The target is a DUF1795 domain-containing protein from Sphingomonas: MAMSSYRTSVAVFDVPSHWQDQSIIAFRLPAAPGSGSDASFVLTKDTGKGIKPFSDYFDEQAGKVSRALPGYHEVRRELFQANECDAAWLEFQFEKDGRAMQLRQIYYDRGFLAVICTLTAPPAAIGFYEEEWRRVMASIVFDPPPAAPDFPRP

The starting minibinder has 86 residues: NNDENLGIMIVRFLLKLPDDPDDDDLRFATNLAIIIAVSETPMTLPDKDLRITFSDEIVKDDDGELYFLLTATVIYNPDDVDARRR

Backbone model:
């Protein structure tokens, strides 16, 4: 059975190479002063990008978000370069339980998959997190895709 | 089931789906719903004895529009909550 080494912040273990990595990395950010809600930073992966050109994939994702969320209002949408990748900014608000929520998504082109970093906070609180978020995003260095091992590693 | 000795929080969210959704549509909805649900979970919940389960279903409203309903159930031991805060 072919195995790949898998590393987390707390453990290393081997998984069968045919298991698909669906890991999600999530951080809770302390609520801004006067806010009734915590904020979050979540990293997700989307293998549905596949062989699609990145801009086509991003346009498709932006369309899906706009159709899925009640009270959707786009704040910012642009393609750019960051962290040695083609990247895309999709920022929007929507309504949940009568309150506005704001999501800031940065999409990164990683070839056959996209990496999406999402900051979620109430609209009035986004500015509170701006400096920390900018530093976190600037620090991202992507690992290259691992080479397929010929045999189980020791 | 009697929940008197457990802390329970339920987070629900509806996402509108296209007609006849495919696997890509369902993956999209799952990921977006989880992203939003993470922001709704209180920061003070401890990792020890914390259980988060997700359940999802496709529901239809009176006009025939399809929705993805994510329910995140967070079950925790109230005795462990204050240890994380301190």
């Amino acid at each position: 059975m072919a195995m790949s080494s898998y590393r987390t912040s707390v453990a290393v273990f081997d998984v069968p190479s045919h298991w698909q990595d669906q890991s999600i990395i999530a951080f809770r950010l302390p609520a801004a002063p006067g806010s009734g809600s915590d904020a979050s930073f979540v990293l997700t992966k989307d293998t549905g990008k596949g062989i699609k050109p990145f801009s086509d994939y991003f346009d498709e994702q932006a369309g899906k978000v706009s159709r899925a969320l009640p009270g959707y209002h786009e704040v910012r949408r642009e393609l750019f370069q960051a962290n040695e990748c083609d990247a895309a900014w999709l920022e929007f608000q929507f309504e949940k339980d009568g309150r506005a929520m704001q999501l800031r998504q940065i999409y990164y082109d990683r070839g056959f998959l996209a990496v999406i970093c999402t900051l979620t906070a109430p609209p009035a609180a986004i500015g509170f997190y701006e400096e920390e978020w900018r530093r976190v995003m600037a620090s991202i260095v992507f690992d290259p895709p691992p080479a397929a091992p010929d045999f189980p590693r020791p | 089931n009697n929940d008197e000795n457990l802390g329970i929080m339920i987070v629900r969210f509806l996402l509108k789906l296209p007609d006849d959704p495919d696997d890509d549509d369902l993956r999209f909805a799952t990921n977006l719903a989880i992203i939003i649900a993470v922001s709704e979970t209180p920061m003070t919940l401890p990792d020890k004895d914390l259980r988060i389960t997700f359940s999802d279903e496709i529901v239809k409203d009176d006009d025939g529009e399809l929705y993805f309903l994510l329910t995140a159930t967070v079950i925790y031991n109230p005795d462990d909550v204050d240890a994380r805060r301190r």

The binder's first helix lies across a sheet of the target that includes R28, S40, V42, T44 and T120. Its first strand runs beside target A68 and L69, near F94 and K96. All structures and outcomes here come from comparing computed models of the complex, not from measurement.

In round 1, binder D25 forms a salt bridge with target K64, and binder S39 rests against target T120. What follows from putting D25P and S39P into this helix?

Result: Predicted affinity decreases sharply, and no reliable pose emerges. Proline lacks the backbone NH that a helix needs, so either mutation could distort it.

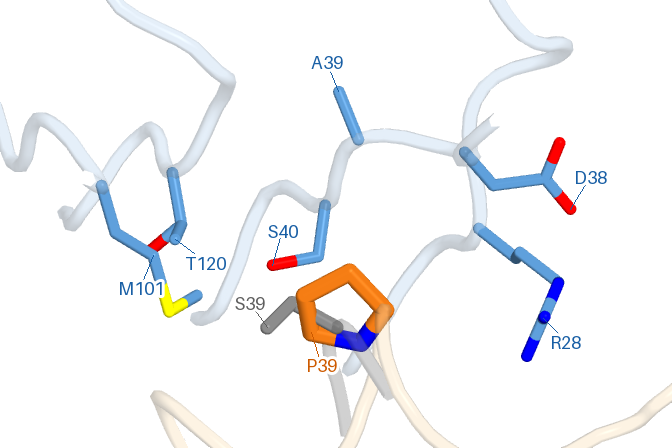
S39P near target R28, S40 and T120, with the old side chain gray, the new one orange and target residues blue. Dashes in these pictures mark polar contacts in a single prediction; the description keeps to bonds found in a majority of the models.

Binder I35, midway along the helix, sits against target V42, T44 and T118. How does I35Q fare in round 2?

Result: It is predicted to weaken binding, and the binder's placement becomes uncertain. A polar amide probably suits this methyl-rich patch less well than isoleucine does.

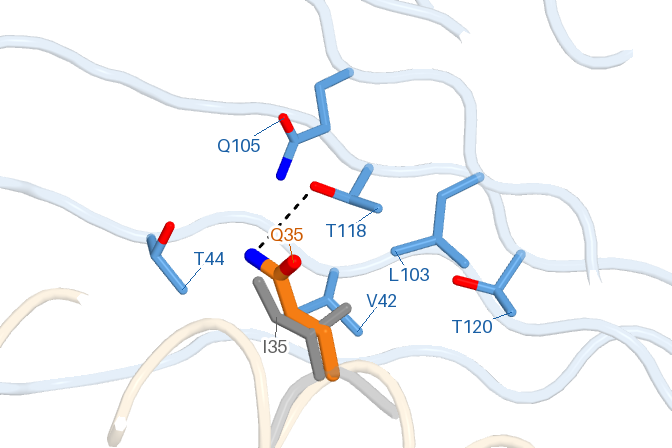
I35Q beside target V42, T44 and T118.

Early in the helix, binder D24 grazes target K64, while binder R27 brushes target D46 and G48. What do D24Y and R27S do in round 3?

Result: The calculation disfavors the pair and settles on no clear pose. Lost charge attraction may matter, though such faint contacts explain little.

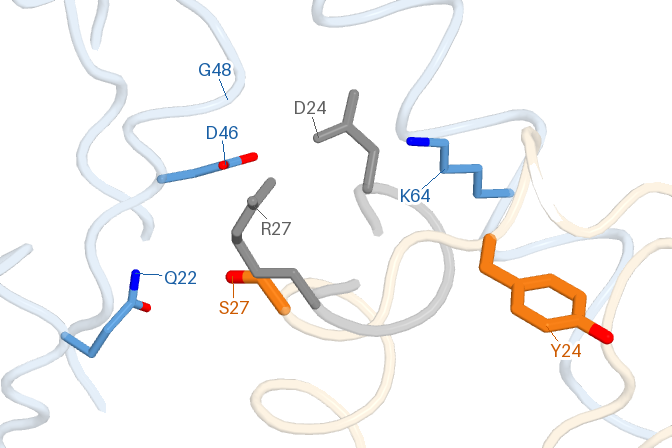
D24Y and R27S near target D46, G48 and K64.

Round 4 moves to the first strand, where binder L14 only just reaches target A68. What happens with L14F?

Result: The mutation is predicted to be tolerated, with no real gain, and is not kept. Phenylalanine also just skims A68, suggesting that this side chain contributes little to the interface.

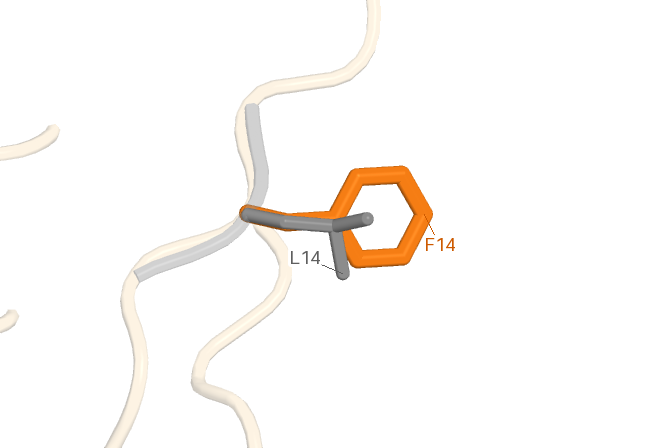
L14F, with no target residue close enough to draw.

Round 5 pairs D25L, at the salt bridge to target K64, with V38M. In the helix, binder V38 contacts target A26, R28, S40 and V42, and its backbone hydrogen-bonds to R28. How does the complex respond?

Result: The variant is predicted to bind far more weakly and cannot be placed reliably. The missing charge, crowding by the longer methionine, or both could be responsible.

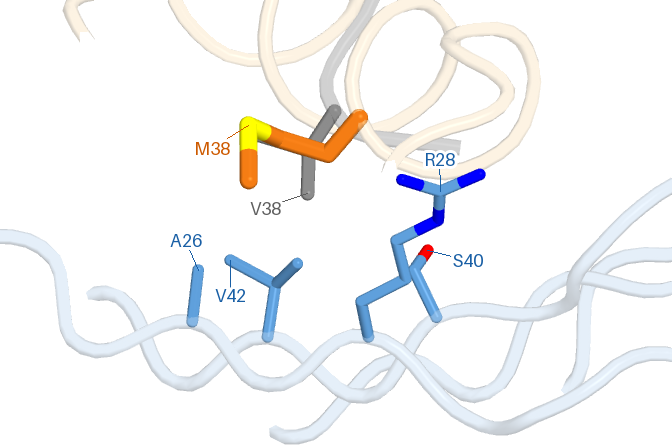
V38M among target A26, R28, S40 and V42.

Binder K16, on the strand, lies against target A68 and shares a backbone hydrogen bond with it. Binder E40, in the helix, meets target K96. What comes of K16M and E40Q in round 6?

Result: Predicted affinity is essentially unchanged, and the parent sequence stays. Q40 only brushes target K96 and M101, while M16 keeps the hydrogen bond, presumably because it involves only main-chain atoms.

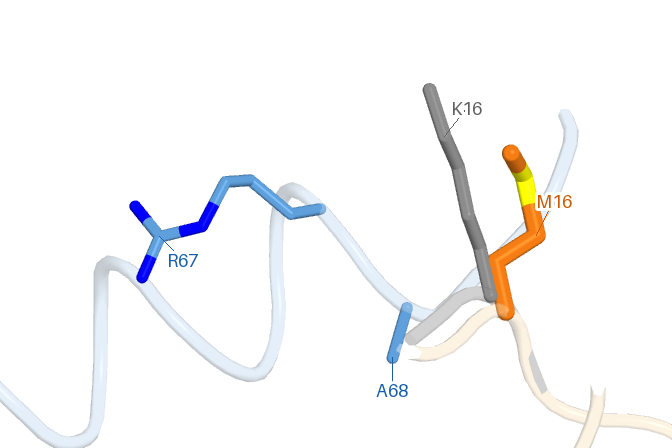
K16M beside target R67 and A68.

On the same strand, binder L15 nestles against target A68 and L69. What does L15Y bring in round 7?

Result: It is predicted to be damaging, leaving the pose in doubt. Tyrosine's ring may be too bulky for this spot.

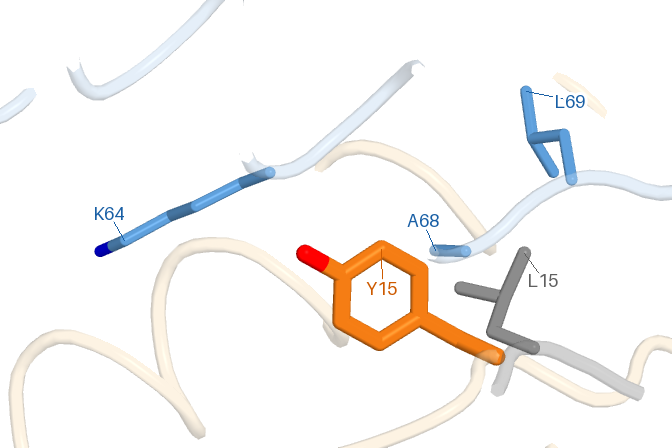
L15Y near target K64, A68 and L69.

Binder P42, near the helix's end, has only glancing contact with target R28 and D38. What is the effect of P42L in round 8?

Result: Predicted affinity increases greatly, and P42L enters the parent sequence. Leucine lies against target R28 and S40, and its backbone hydrogen-bonds to R28. The pose shifts: binder D24 gains a salt bridge with target K52, binder R27 meets target G48, and binder S39 hydrogen-bonds to target S40, while binder I34, I35 and V38 each lose some packing. Removing proline plausibly lets the helix settle differently, with leucine adding contact surface.

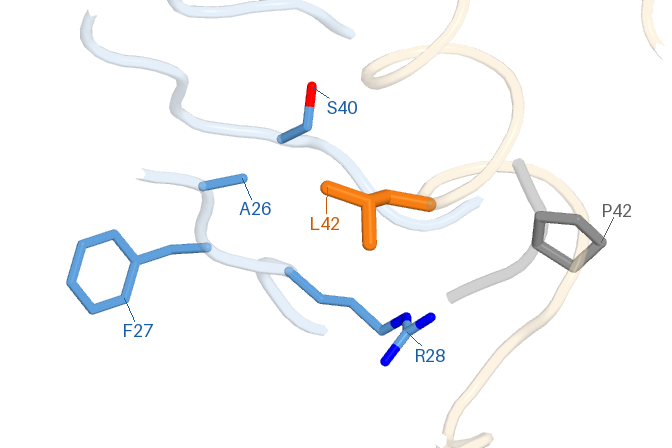
P42L near target A26, R28 and S40, with the old binder laid onto the new pose.

With binder L42 now against target R28 and S40, what does L42A do in round 9?

Result: Binding is predicted to weaken. Alanine keeps the packing and backbone bond with R28 but misses S40, and binder M43 loses its contacts with target D38, A39 and T120. Leucine's size therefore seems to matter, beyond simply replacing proline.

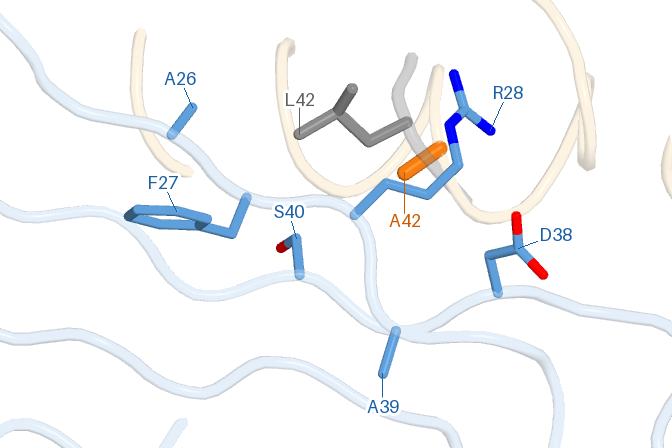
L42A beside target R28, D38 and S40.

Round 10 makes D24Y alone, at the binder aspartate now paired with target K52. Which way does it go?

Result: The calculation strongly disfavors it. Tyrosine finds no stable contact, and although binder R27 gains a hydrogen bond to target T47, the lost salt bridge probably outweighs that.

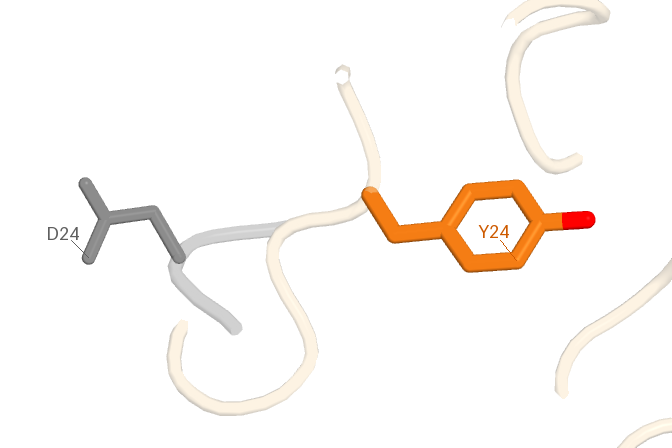
D24Y, with the old binder laid onto the new pose and no target residue close enough to draw.

Binder E40 now forms salt bridges with target K96 and R99, close to the target's like-charged D97. At the helix's end, binder M43 touches target D38, A39, T120, A121 and P122. What about E40W with M43R in round 11?

Result: Predicted affinity decreases. Tryptophan lies against K96 and D97 without the salt bridges. Arginine contacts target S37, R99 and P122 and hydrogen-bonds to the backbone of target A100. Both lost attraction and repulsion from R99 could contribute.

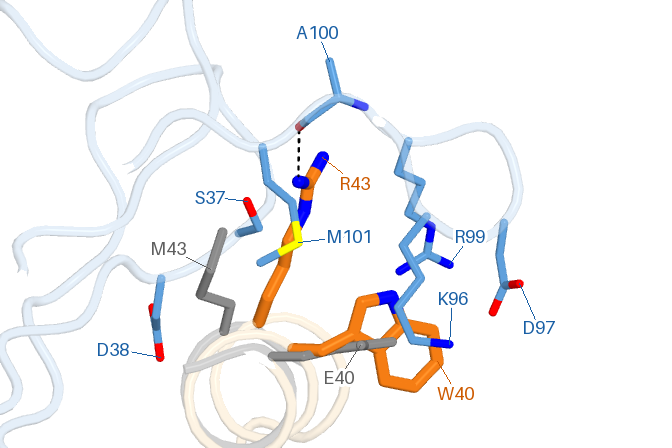
E40W and M43R near target S37, K96, D97 and R99.

In the strand, binder F13 presses against target L69, F94 and K96. In the helix, binder I34 hardly reaches target I24. How do F13V and I34K fare in round 12?

Result: The pair is predicted to strengthen binding greatly, and both join the parent sequence. Valine only grazes K96, while lysine lies against I24. Binder I36 gains contact with target K96, and binder L42 with target A26. A smaller residue at 13 may let the helix sit closer, or lysine's long chain may pack better, but their effects cannot be separated.

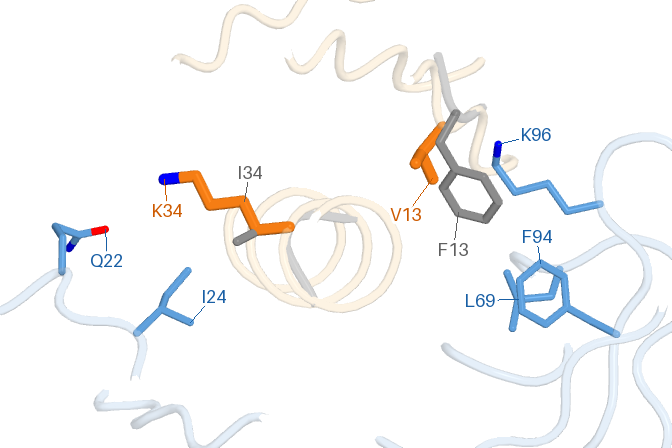
F13V and I34K with target I24, L69, F94 and K96.

Binder L42 now touches target A26, R28 and S40 and retains its backbone bond to R28. What does L42P do on this background in round 13?

Result: The variant is predicted to bind more weakly. Proline scarcely meets R28, the pose shifts, and binder S39 loses its hydrogen bonds to target S40 and T120. Proline again appears to alter how the helix sits.

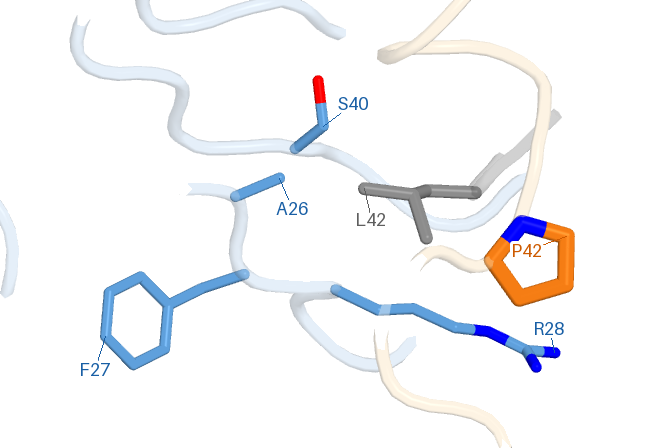
L42P near target A26, R28 and S40.

Binder L15 rests on target A68, and binder P46, in the loop after the helix, on target R28. What follows from L15F and P46Y in round 14?

Result: Together they are predicted to be damaging. Phenylalanine contacts target A68 and L69 and tyrosine stays on R28, but binder K16 loses its packing against A68. A ring at 15 may crowd the strand, consistent with L15Y, though P46Y could also be responsible.

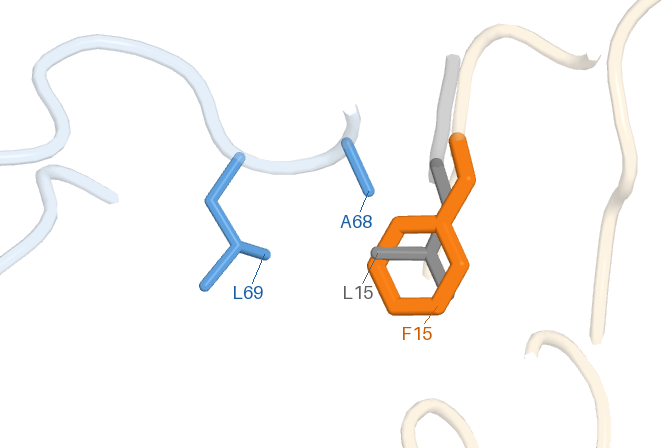
L15F beside target A68 and L69.

Round 15 changes only the binder proline resting on target R28. How does P46H compare with the parent sequence?

Result: Predicted affinity stays about level, and the mutation is not carried forward. Histidine instead touches and hydrogen-bonds to target D38, apparently an even trade.

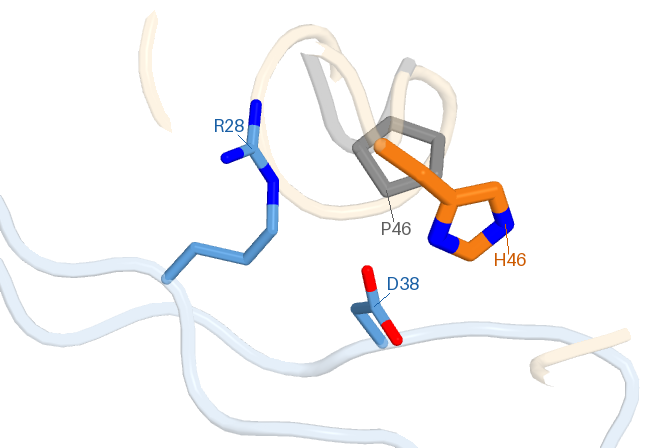
P46H with target R28 and D38.

In the helix, binder F28 lies against target K64 and V65, while binder V38 now only skims target A26 and V42. What do F28Y and V38D produce in round 16?

Result: Predicted affinity decreases steeply. Tyrosine keeps those contacts, reaches target Q61 and hydrogen-bonds to the V65 backbone. Aspartate remains in faint contact with A26 and V42, but binder L42 and M43 lose some packing. A charge beside nonpolar residues is a plausible cause, although neither mutation is tested alone.

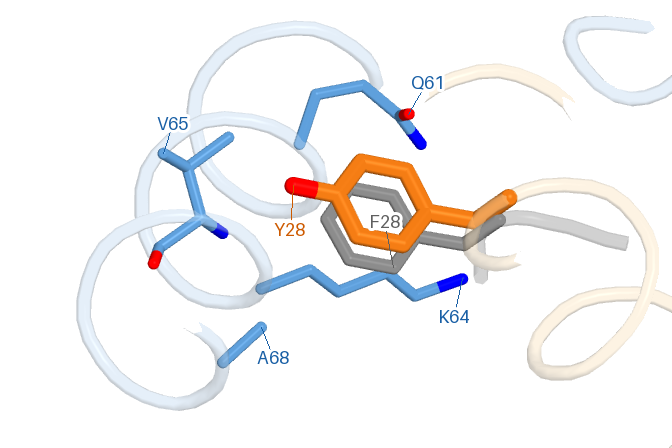
F28Y among target Q61, K64, V65 and A68.

The best design overall carries F13V, I34K and P42L, and is predicted to bind far more tightly than the start: NNDENLGIMIVRVLLKLPDDPDDDDLRFATNLAKIIAVSETLMTLPDKDLRITFSDEIVKDDDGELYFLLTATVIYNPDDVDARRR

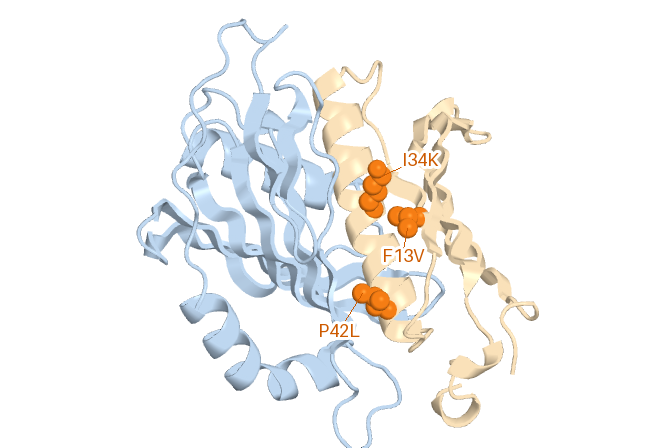
The final complex, with the target pale blue, the binder pale orange and side chains that differ from the start as orange spheres.

The predictions favor a binder helix that lays nonpolar side chains across the target's sheet. The clearest preferences are for isoleucine over glutamine at 35 and leucine over alanine or proline at 42. Binder F28, L32, I36 and M43 extend the modelled packing, and binder S39 hydrogen-bonds to target S40 and T120. Acidic residues at binder positions 24, 25 and 40 complement target K52, K64, K96 and R99, with the most direct evidence at 24. Backbone hydrogen bonds to target A68 and R28 hold the strand and the helix's end.

The calculation also favors binder V13 and K34 as a pair, and leucine at 15, while tolerating some change at 14, 16 and 46. It argues against tyrosine at 15 or 24 and against proline in the helix. Methionine or aspartate at 38 and arginine at 43 also look risky, though each appears only alongside another mutation.